A nanobody against a bacterial nucleotidyltransferase

The nanobody covered a mixed surface on a nucleotidyltransferase from the Bacteroidota/Chlorobiota group. On the target, a helical face ran from Y56, F57 and Y60 to L68, beside a strand carrying P76, I77 and M79 and the acidic residues D42, D44 and E75. All structures and effects on binding described here were computed, not measured, and may be mistaken.

Target sequence: MDKKYALNIAKRFSAEIKNIISAENVILFGSYAKGNYHKWSDIDIAIIVKNSNFDYFDIYKKLGAITLKLDTRIEPIIMDRTKDYSGFIESIKKEGIVIRS

Starting nanobody: QVQLVESGGGLVQAGGSLRLSCAASGYTERRAWYGWFRQAPGKEREGVAAMRRNSDFTLYADSVKGRFTISRDKGKNTVYLQMDSLKPEDTATYYCAAFRLAHPFSAHSQWGQGTQVTVSS

Predicted structure:
Amino acid sequence: MDKKYALNIAKRFSAEIKNIISAENVILFGSYAKGNYHKWSDIDIAIIVKNSNFDYFDIYKKLGAITLKLDTRIEPIIMDRTKDYSGFIESIKKEGIVIRS
Amino acid sequence: QVQLVESGGGLVQAGGSLRLSCAASGYTERRAWYGWFRQAPGKEREGVAAMRRNSDFTLYADSVKGRFTISRDKGKNTVYLQMDSLKPEDTATYYCAAFRLAHPFSAHSQWGQGTQVTVSS
């Protein structure tokens, strides 16, 4: 599996989550975005939302069901843009690949 | 392989506080989530709080937001759960886990033995 394949999986994941969560941005980051992946690497996908008026564990359960259909290496991370993650969102936007819905 | 050892559970009155600790050994995965799950009698195990190992990224179940705080000691590979304003409904066995957030019950997840927290009226 290569970076081009991971991008395709990330695009399919982005399309599948539209009915579960209203994402402002979907960004592939981590080892696949950087190109230093190996066969056991997670496919890290950031889901940036305007607010988190939902239970995180409930939403992650639904996201998990989607990853079972697509690729179980997908590691989704939901981030509320109104919260402070010590620059993590900025780092992901700088170093990642924007997928969008 | 990760070994997880919980401590700090006990009996406390409603409104009180407890601090749970989870010492992790043998862990080498940098993107792993650490966190706490709980299981009350007759209920399924549910997520309480989670923290990404190599960042300050944390998340909480709605039922504990503002009352519980997950943290870590970077030097000792130890994860803590500070539980304040405890309620009788917080009574459960609390499990420390190293897991993937979307698949917490997969075969790759590792669990401690659990520590009992009992909150009396």
């Amino acid at each position: 599996m290569d970076k081009k394949y991971a991008l395709n999986i990330a695009k399919r994941f982005s399309a599948e989550i539209k009915n579960i969560i209203s994402a402002e941005n979907v960004i592939l980051f981590g080892s696949y975005a950087k190109g230093n992946y190996h066969k056991w690497s997670d496919i890290d996908i950031a889901i940036i939302v305007k607010n988190s008026n939902f239970d995180y564990f409930d939403i992650y359960k639904k996201l998990g069901a989607i990853t079972l259909k697509l690729d179980t290496r997908i590691e989704p991370i939901i981030m509320d843009r109104t919260k402070d993650y010590s620059g993590f969102i900025e780092s992901i936007k700088k170093e990642g690949i924007v997928i969008r819905s | 392989q990760v070994q997880l050892v919980e401590s700090g559970g006990g009996l406390v009155q409603a409104g009180g506080s407890l601090r749970l600790s989870c010492a992790a050994s043998g862990y080498t995965e940098r993107r792993a989530w650490y966190g706490w799950f709980r299981q009350a009698p007759g209920k399924e195990r549910e997520g309480v709080a989670a923290m990404r190992r190599n960042s300050d990224f944390t998340l909480y179940a709605d039922s504990v937001k503002g009352r519980f705080t997950i943290s870590r000691d970077k030097g000792k590979n130890t994860v803590y759960l500070q539980m304040d304003s405890l309620k009788p409904e917080d009574t459960a066995t609390y499990y420390c886990a190293a897991f993937r957030l979307a698949h917490p019950f997969s075969a790759h997840s590792q669990w401690g033995q659990g520590t009992q927290v009992t909150v009396s009226s």

Numbering is sequential along each chain, not by an antibody scheme. Every swap was made in the binder, and each step was compared with the reference, the best design up to that point.

The first step combined R31N in CDR1 with F57G in CDR2. R31 had formed salt bridges with target D42 and D44, and binder F57 had rested on target I77, M79 and Y85. The pair was predicted to impair binding, and no reliable pose emerged. A charge and a hydrophobic ring had gone together, so neither could be blamed alone.

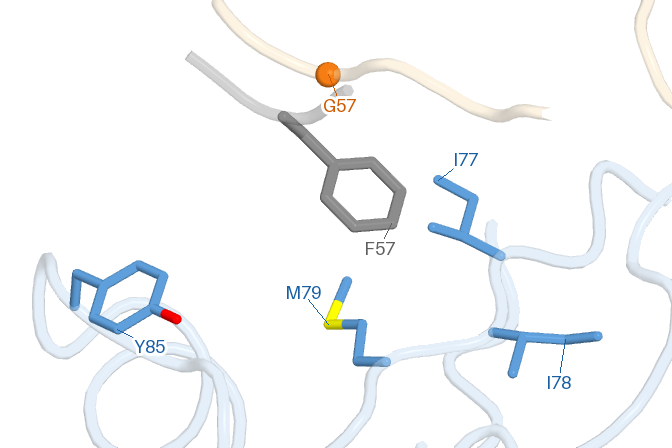
F57G near target I77, I78, M79 and Y85, with the old side chain gray, the new one orange and target residues blue. Dashes in these pictures mark polar contacts in a single prediction; the text counts only contacts that most of the models share.

Step 2 paired F57Y with A102P in CDR3, where alanine had touched target P76. The modelled interface was essentially unchanged in quality, and neither swap was kept. The tyrosine hydrogen-bonded to the backbone of target I78, but the proline only grazed target Y60, and R31 lost its bridge to target D42. Gains and losses may have cancelled.

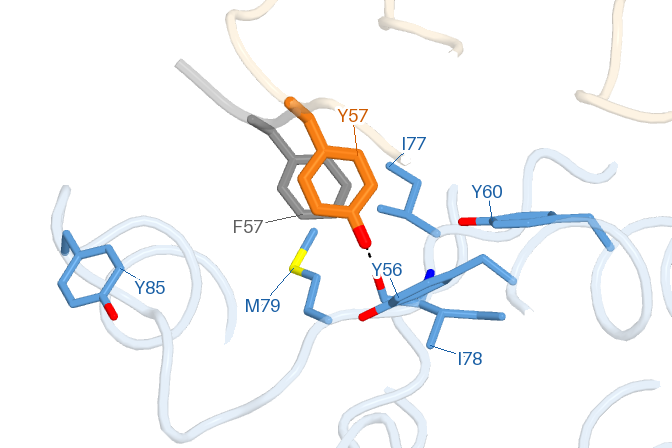
F57Y beside target Y60, I77, I78, M79 and Y85.

Step 3 made F57S alone, replacing the ring that covered target I77, M79 and Y85. This was computed to be strongly unfavorable. The binder had no dependable pose, suggesting that a small polar side chain could not supply the hydrophobic cover this patch needed.

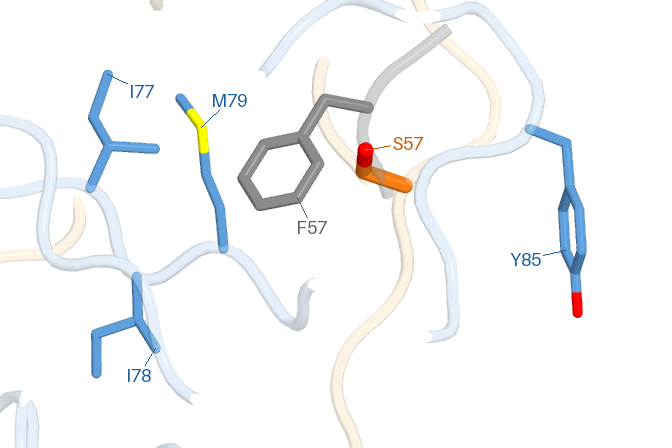
F57S with target I77, I78, M79 and Y85.

In step 4, L101V shortened a CDR3 side chain that lay against target Y60. The variant outperformed in silico and became the reference. Valine kept that contact, while binder F57 gained one with target F88. The compact, branched residue may have seated the loop better, though the contacts did not settle the cause.

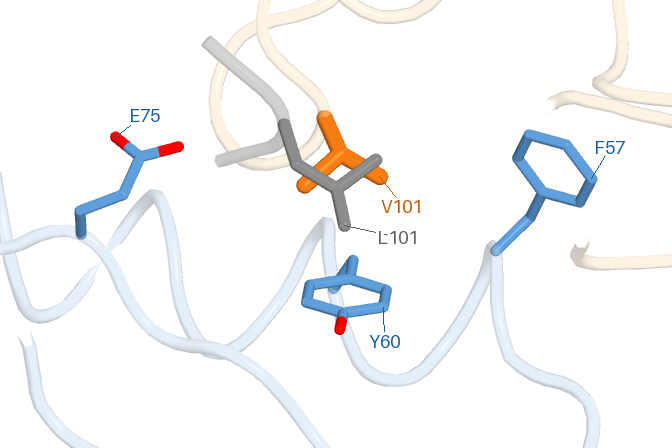
L101V near target F57, Y60 and E75.

Step 5 joined R31H to A102I. R31 by then had no stable partner, and A102 still touched target P76. The combination was predicted to be severely damaging and gave no trustworthy pose. Isoleucine may have crowded the loop, but its effect could not be separated from that of histidine.

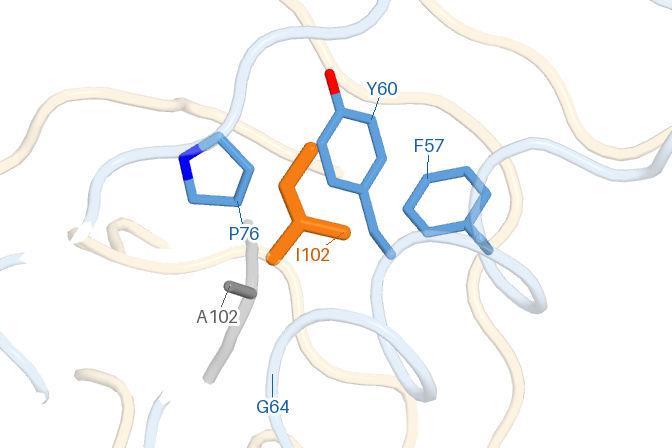
A102I laid onto the earlier design's pose, with target F57, Y60, G64 and P76.

Step 6 tried F57N, where the ring now contacted target I77, M79, Y85 and F88. The modelled interface deteriorated. Asparagine merely brushed the patch, and a new hydrogen bond from binder K65 to the backbone of target S52 did not compensate. As with serine, a polar group seemed a poor match for this nonpolar surface.

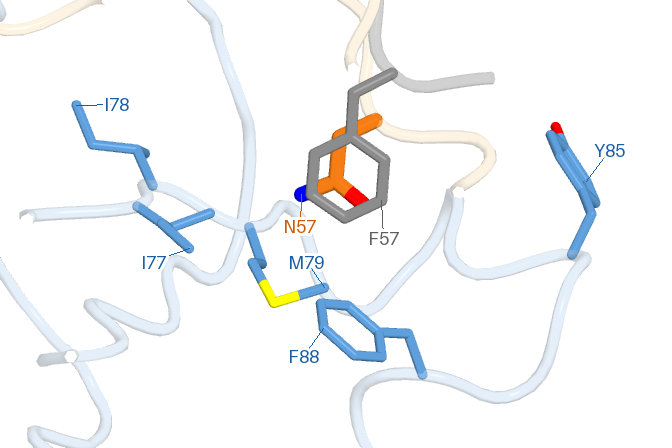
F57N among target I77, I78, M79, Y85 and F88.

In step 7, P104M replaced a CDR3 proline that had no lasting target contact. The swap was predicted to improve binding and was carried forward. Methionine settled on target F57 and Y60, and binder W33 also reached target Y60, although binder F57 lost target M79 and F88. The flexible, nonpolar chain probably helped by covering the helix's aromatic rings.

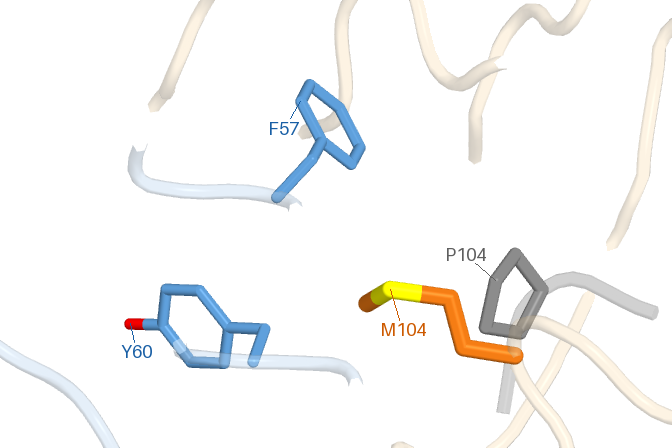
P104M beside target F57 and Y60.

Step 8 altered CDR3 with R100T, A102L, H103K and F105Y. R100 had bridged to target D42 and E75 and bonded to the backbone of T72 and R73. A102 had touched target L68 and T72, H103 had skimmed the same pair, and F105 had leaned on target K61. The variant underperformed badly in silico. Threonine retained only packing against target E75, and lysine found no partner. Losing arginine's polar network was a plausible cause, though no swap was isolated.

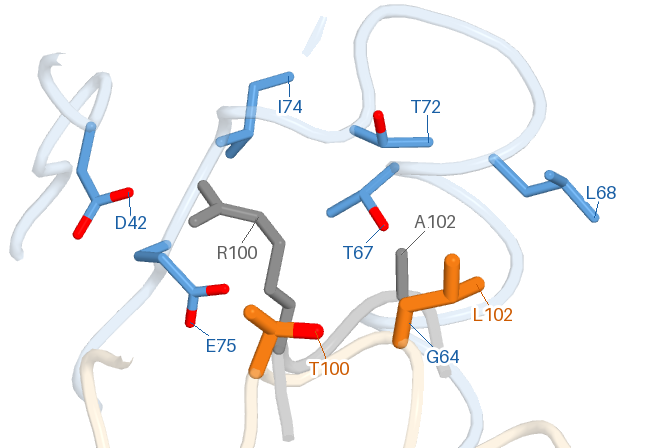
R100T and A102L with target D42, L68, T72, I74 and E75.

Step 9 combined A32R in CDR1 with F57Y. The alanine had touched target E75, and the phenylalanine target I77 and Y85. Together the swaps were computed to be favorable, and both entered the reference. R32 formed salt bridges with target D42 and D44, while Y57 kept its packing and hydrogen-bonded to target Y60 and the I78 backbone. Each suited its surroundings, and either could have contributed.

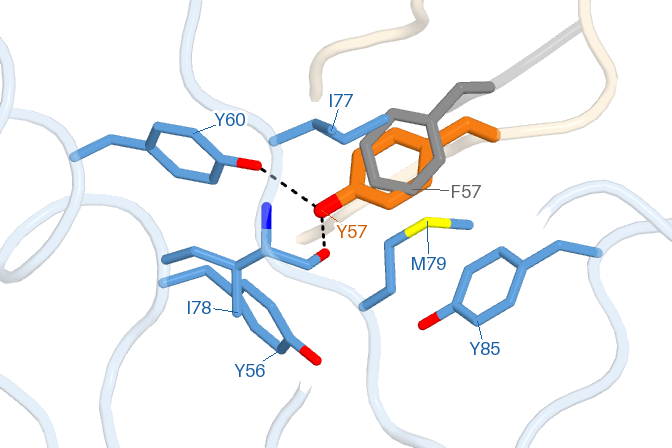
F57Y with target Y60, I77, I78, M79 and Y85.

Step 10 brought A50M and S55V in CDR2 together with F105G and A107G in CDR3. A50 had touched target F57, and F105 target F57 and K61, while S55 and A107 had no steady partners. The modelled interface improved, making this the new reference. M50 spanned target F57 and Y60, V55 reached target F88, and the glycines made little or no contact. Binder R30 gained a bridge to target D42, and binder D62 no longer sat near the like-charged target D55. Wider nonpolar cover and better charge pairing may both have helped, but the credit belonged to the set.

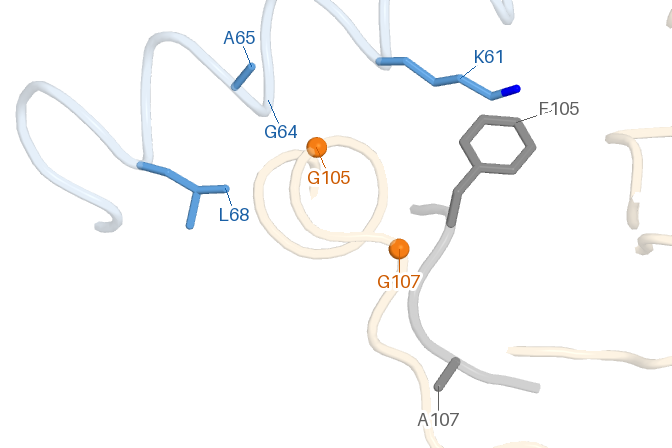
F105G and A107G near target K61, G64, A65 and L68, with the old binder laid onto the new pose.

In step 11, M104A trimmed the side chain lying across target F57, Y60 and K61. It was predicted to impair binding. Alanine scarcely reached the last two and lost the first, supporting the inference that methionine's length mattered here.

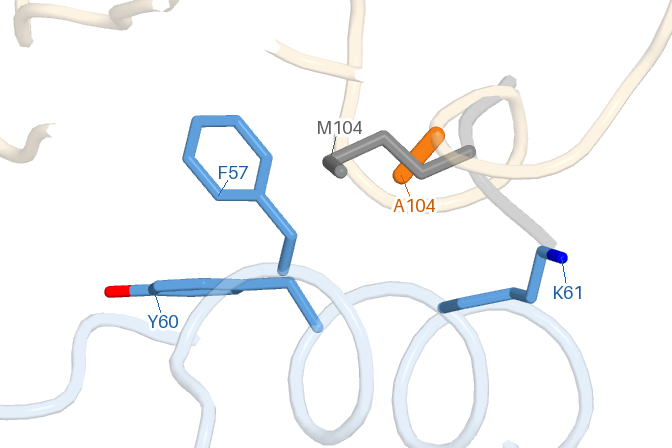
M104A with target F57, Y60 and K61.

Step 12 coupled R52Y in CDR2 with M104E. R52 had bridged to target D44 and rested on I77, and M104 had covered target F57, Y60 and K61. The pair was computed to be highly unfavorable. Tyrosine touched target I77 and F88 but offered no salt bridge, and glutamate made no stable contact. The design probably suffered from losing both charge pairing and nonpolar cover.

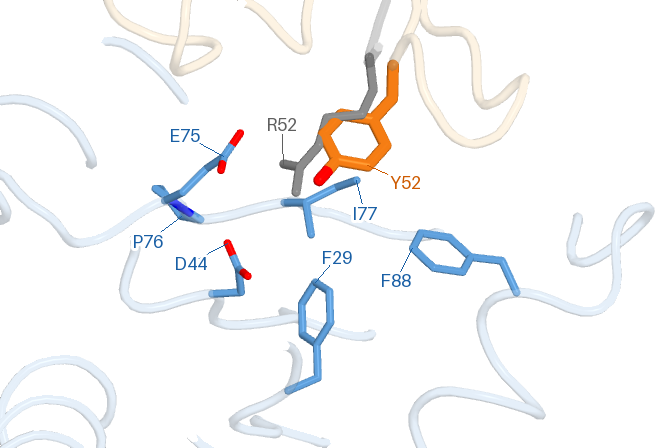
R52Y among target F29, D44, E75, I77 and F88.

Step 13 comprised W33L, R52Q, V101L and A102D. W33 had packed against target Y60 and I77 and hydrogen-bonded to E75, and R52 had paired with target D44. V101 had nestled among target Y60, L63, E75 and P76, with A102 against target T72. The modelled interface deteriorated sharply. The pose shifted, L33 kept only target Y60, and the bridges from binder positions 30 and 52 vanished. Removing a positive charge and adding a negative one near an acidic patch may have contributed, as may the loss of the tryptophan.

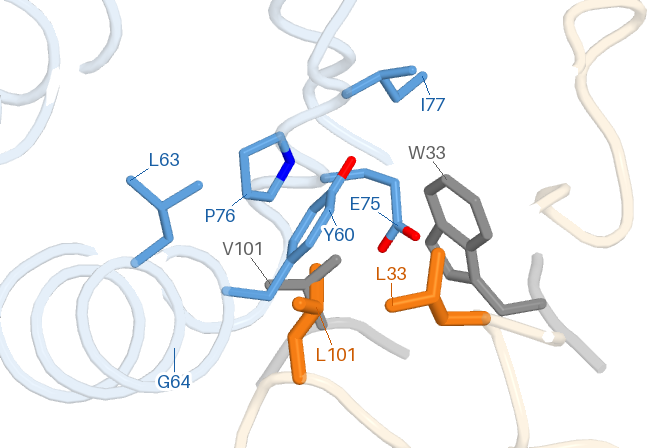
V101L and W33L with target Y60, L63, E75, P76 and I77.

Step 14 made R30N, R100Y, V101L and G105R. Both arginines had bridged to target D42, with R30 also holding target W40 and R100 target E75. V101 had sat against target Y60 and P76, and G105 had lightly touched the helix. This variant underperformed in silico. Leucine kept most of valine's contacts, but N30, Y100 and R105 only brushed the target. The missing salt bridges were the likeliest explanation.

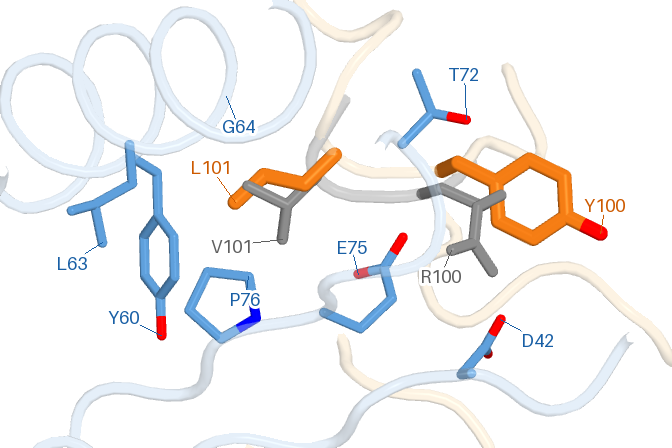
V101L and R100Y near target D42, Y60, L63, E75 and P76.

In step 15, Y57V replaced the ring that covered target I77, I78, M79 and Y85 and hydrogen-bonded to Y60 and I78. It was predicted to be tolerated, with no clear gain, so tyrosine stayed. Valine still packed against target I77 and Y85. In this background, nonpolar contact apparently mattered more than the ring or its hydroxyl.

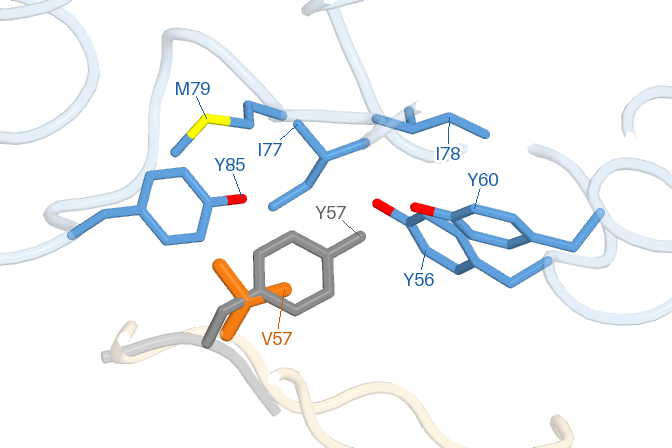
Y57V beside target Y60, I77, I78, M79 and Y85.

Step 16 tested R32H, where arginine had bridged to target D42 and D44 and touched E75. The swap was computed to be about neutral and was not adopted. Histidine hydrogen-bonded to target D42 and kept the contact with E75, so a full positive charge seemed dispensable here.

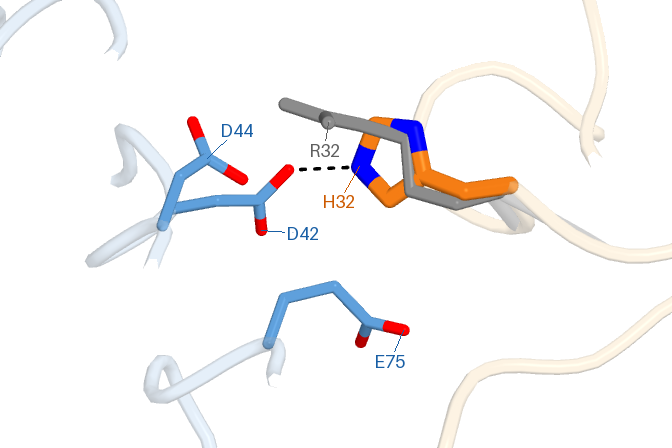
R32H with target D42, D44 and E75.

Step 17 paired R32G, at that same acidic patch, with D56G in CDR2, where aspartate had hydrogen-bonded to target S86. The pair was predicted to be damaging and was dropped. G32 hardly reached target E75, G56 had no steady contact, and binder R30 lost its bridge to target D42. Lost polar contacts or looser loops could have been responsible, at either position.

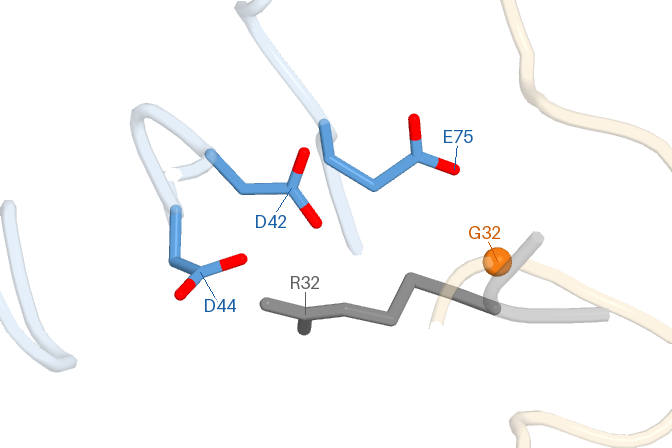
R32G with target D42, D44 and E75.

The best design was the reference from step 10, carrying A32R, A50M, S55V, F57Y, L101V, P104M, F105G and A107G. It far outperformed the start in silico, and its interface was predicted with confidence.

Final nanobody: QVQLVESGGGLVQAGGSLRLSCAASGYTERRRWYGWFRQAPGKEREGVAMMRRNVDYTLYADSVKGRFTISRDKGKNTVYLQMDSLKPEDTATYYCAAFRVAHMGSGHSQWGQGTQVTVSS

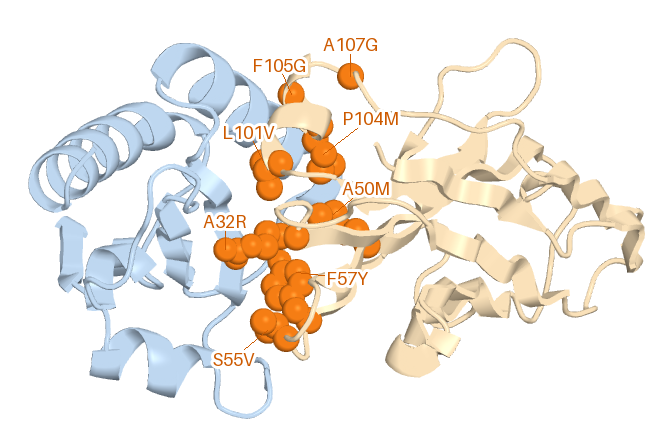
The final complex, with the target pale blue, the binder pale orange and side chains that differ from the start as orange spheres.

On this target, the predictions favored nonpolar cover of the helix and strand, with positive or hydrogen-bonding groups at the acidic patch. Around target F57 and Y60, they preferred a long methionine at binder position 104 and a compact valine at 101, accompanied by W33 and M50. Over target I77 and Y85, binder position 57 called for hydrophobic bulk, with tyrosine and valine about equal. Binder R30, R32, R52 and R100 met target D42, D44 and E75, and histidine could stand in at 32. The predictions argued against small or wholly polar side chains at 57 and against shortening 104. Less certainly, since these swaps came only in combinations, they disfavored removing the arginines at 30, 52 and 100 or placing acidic residues at 102 and 104.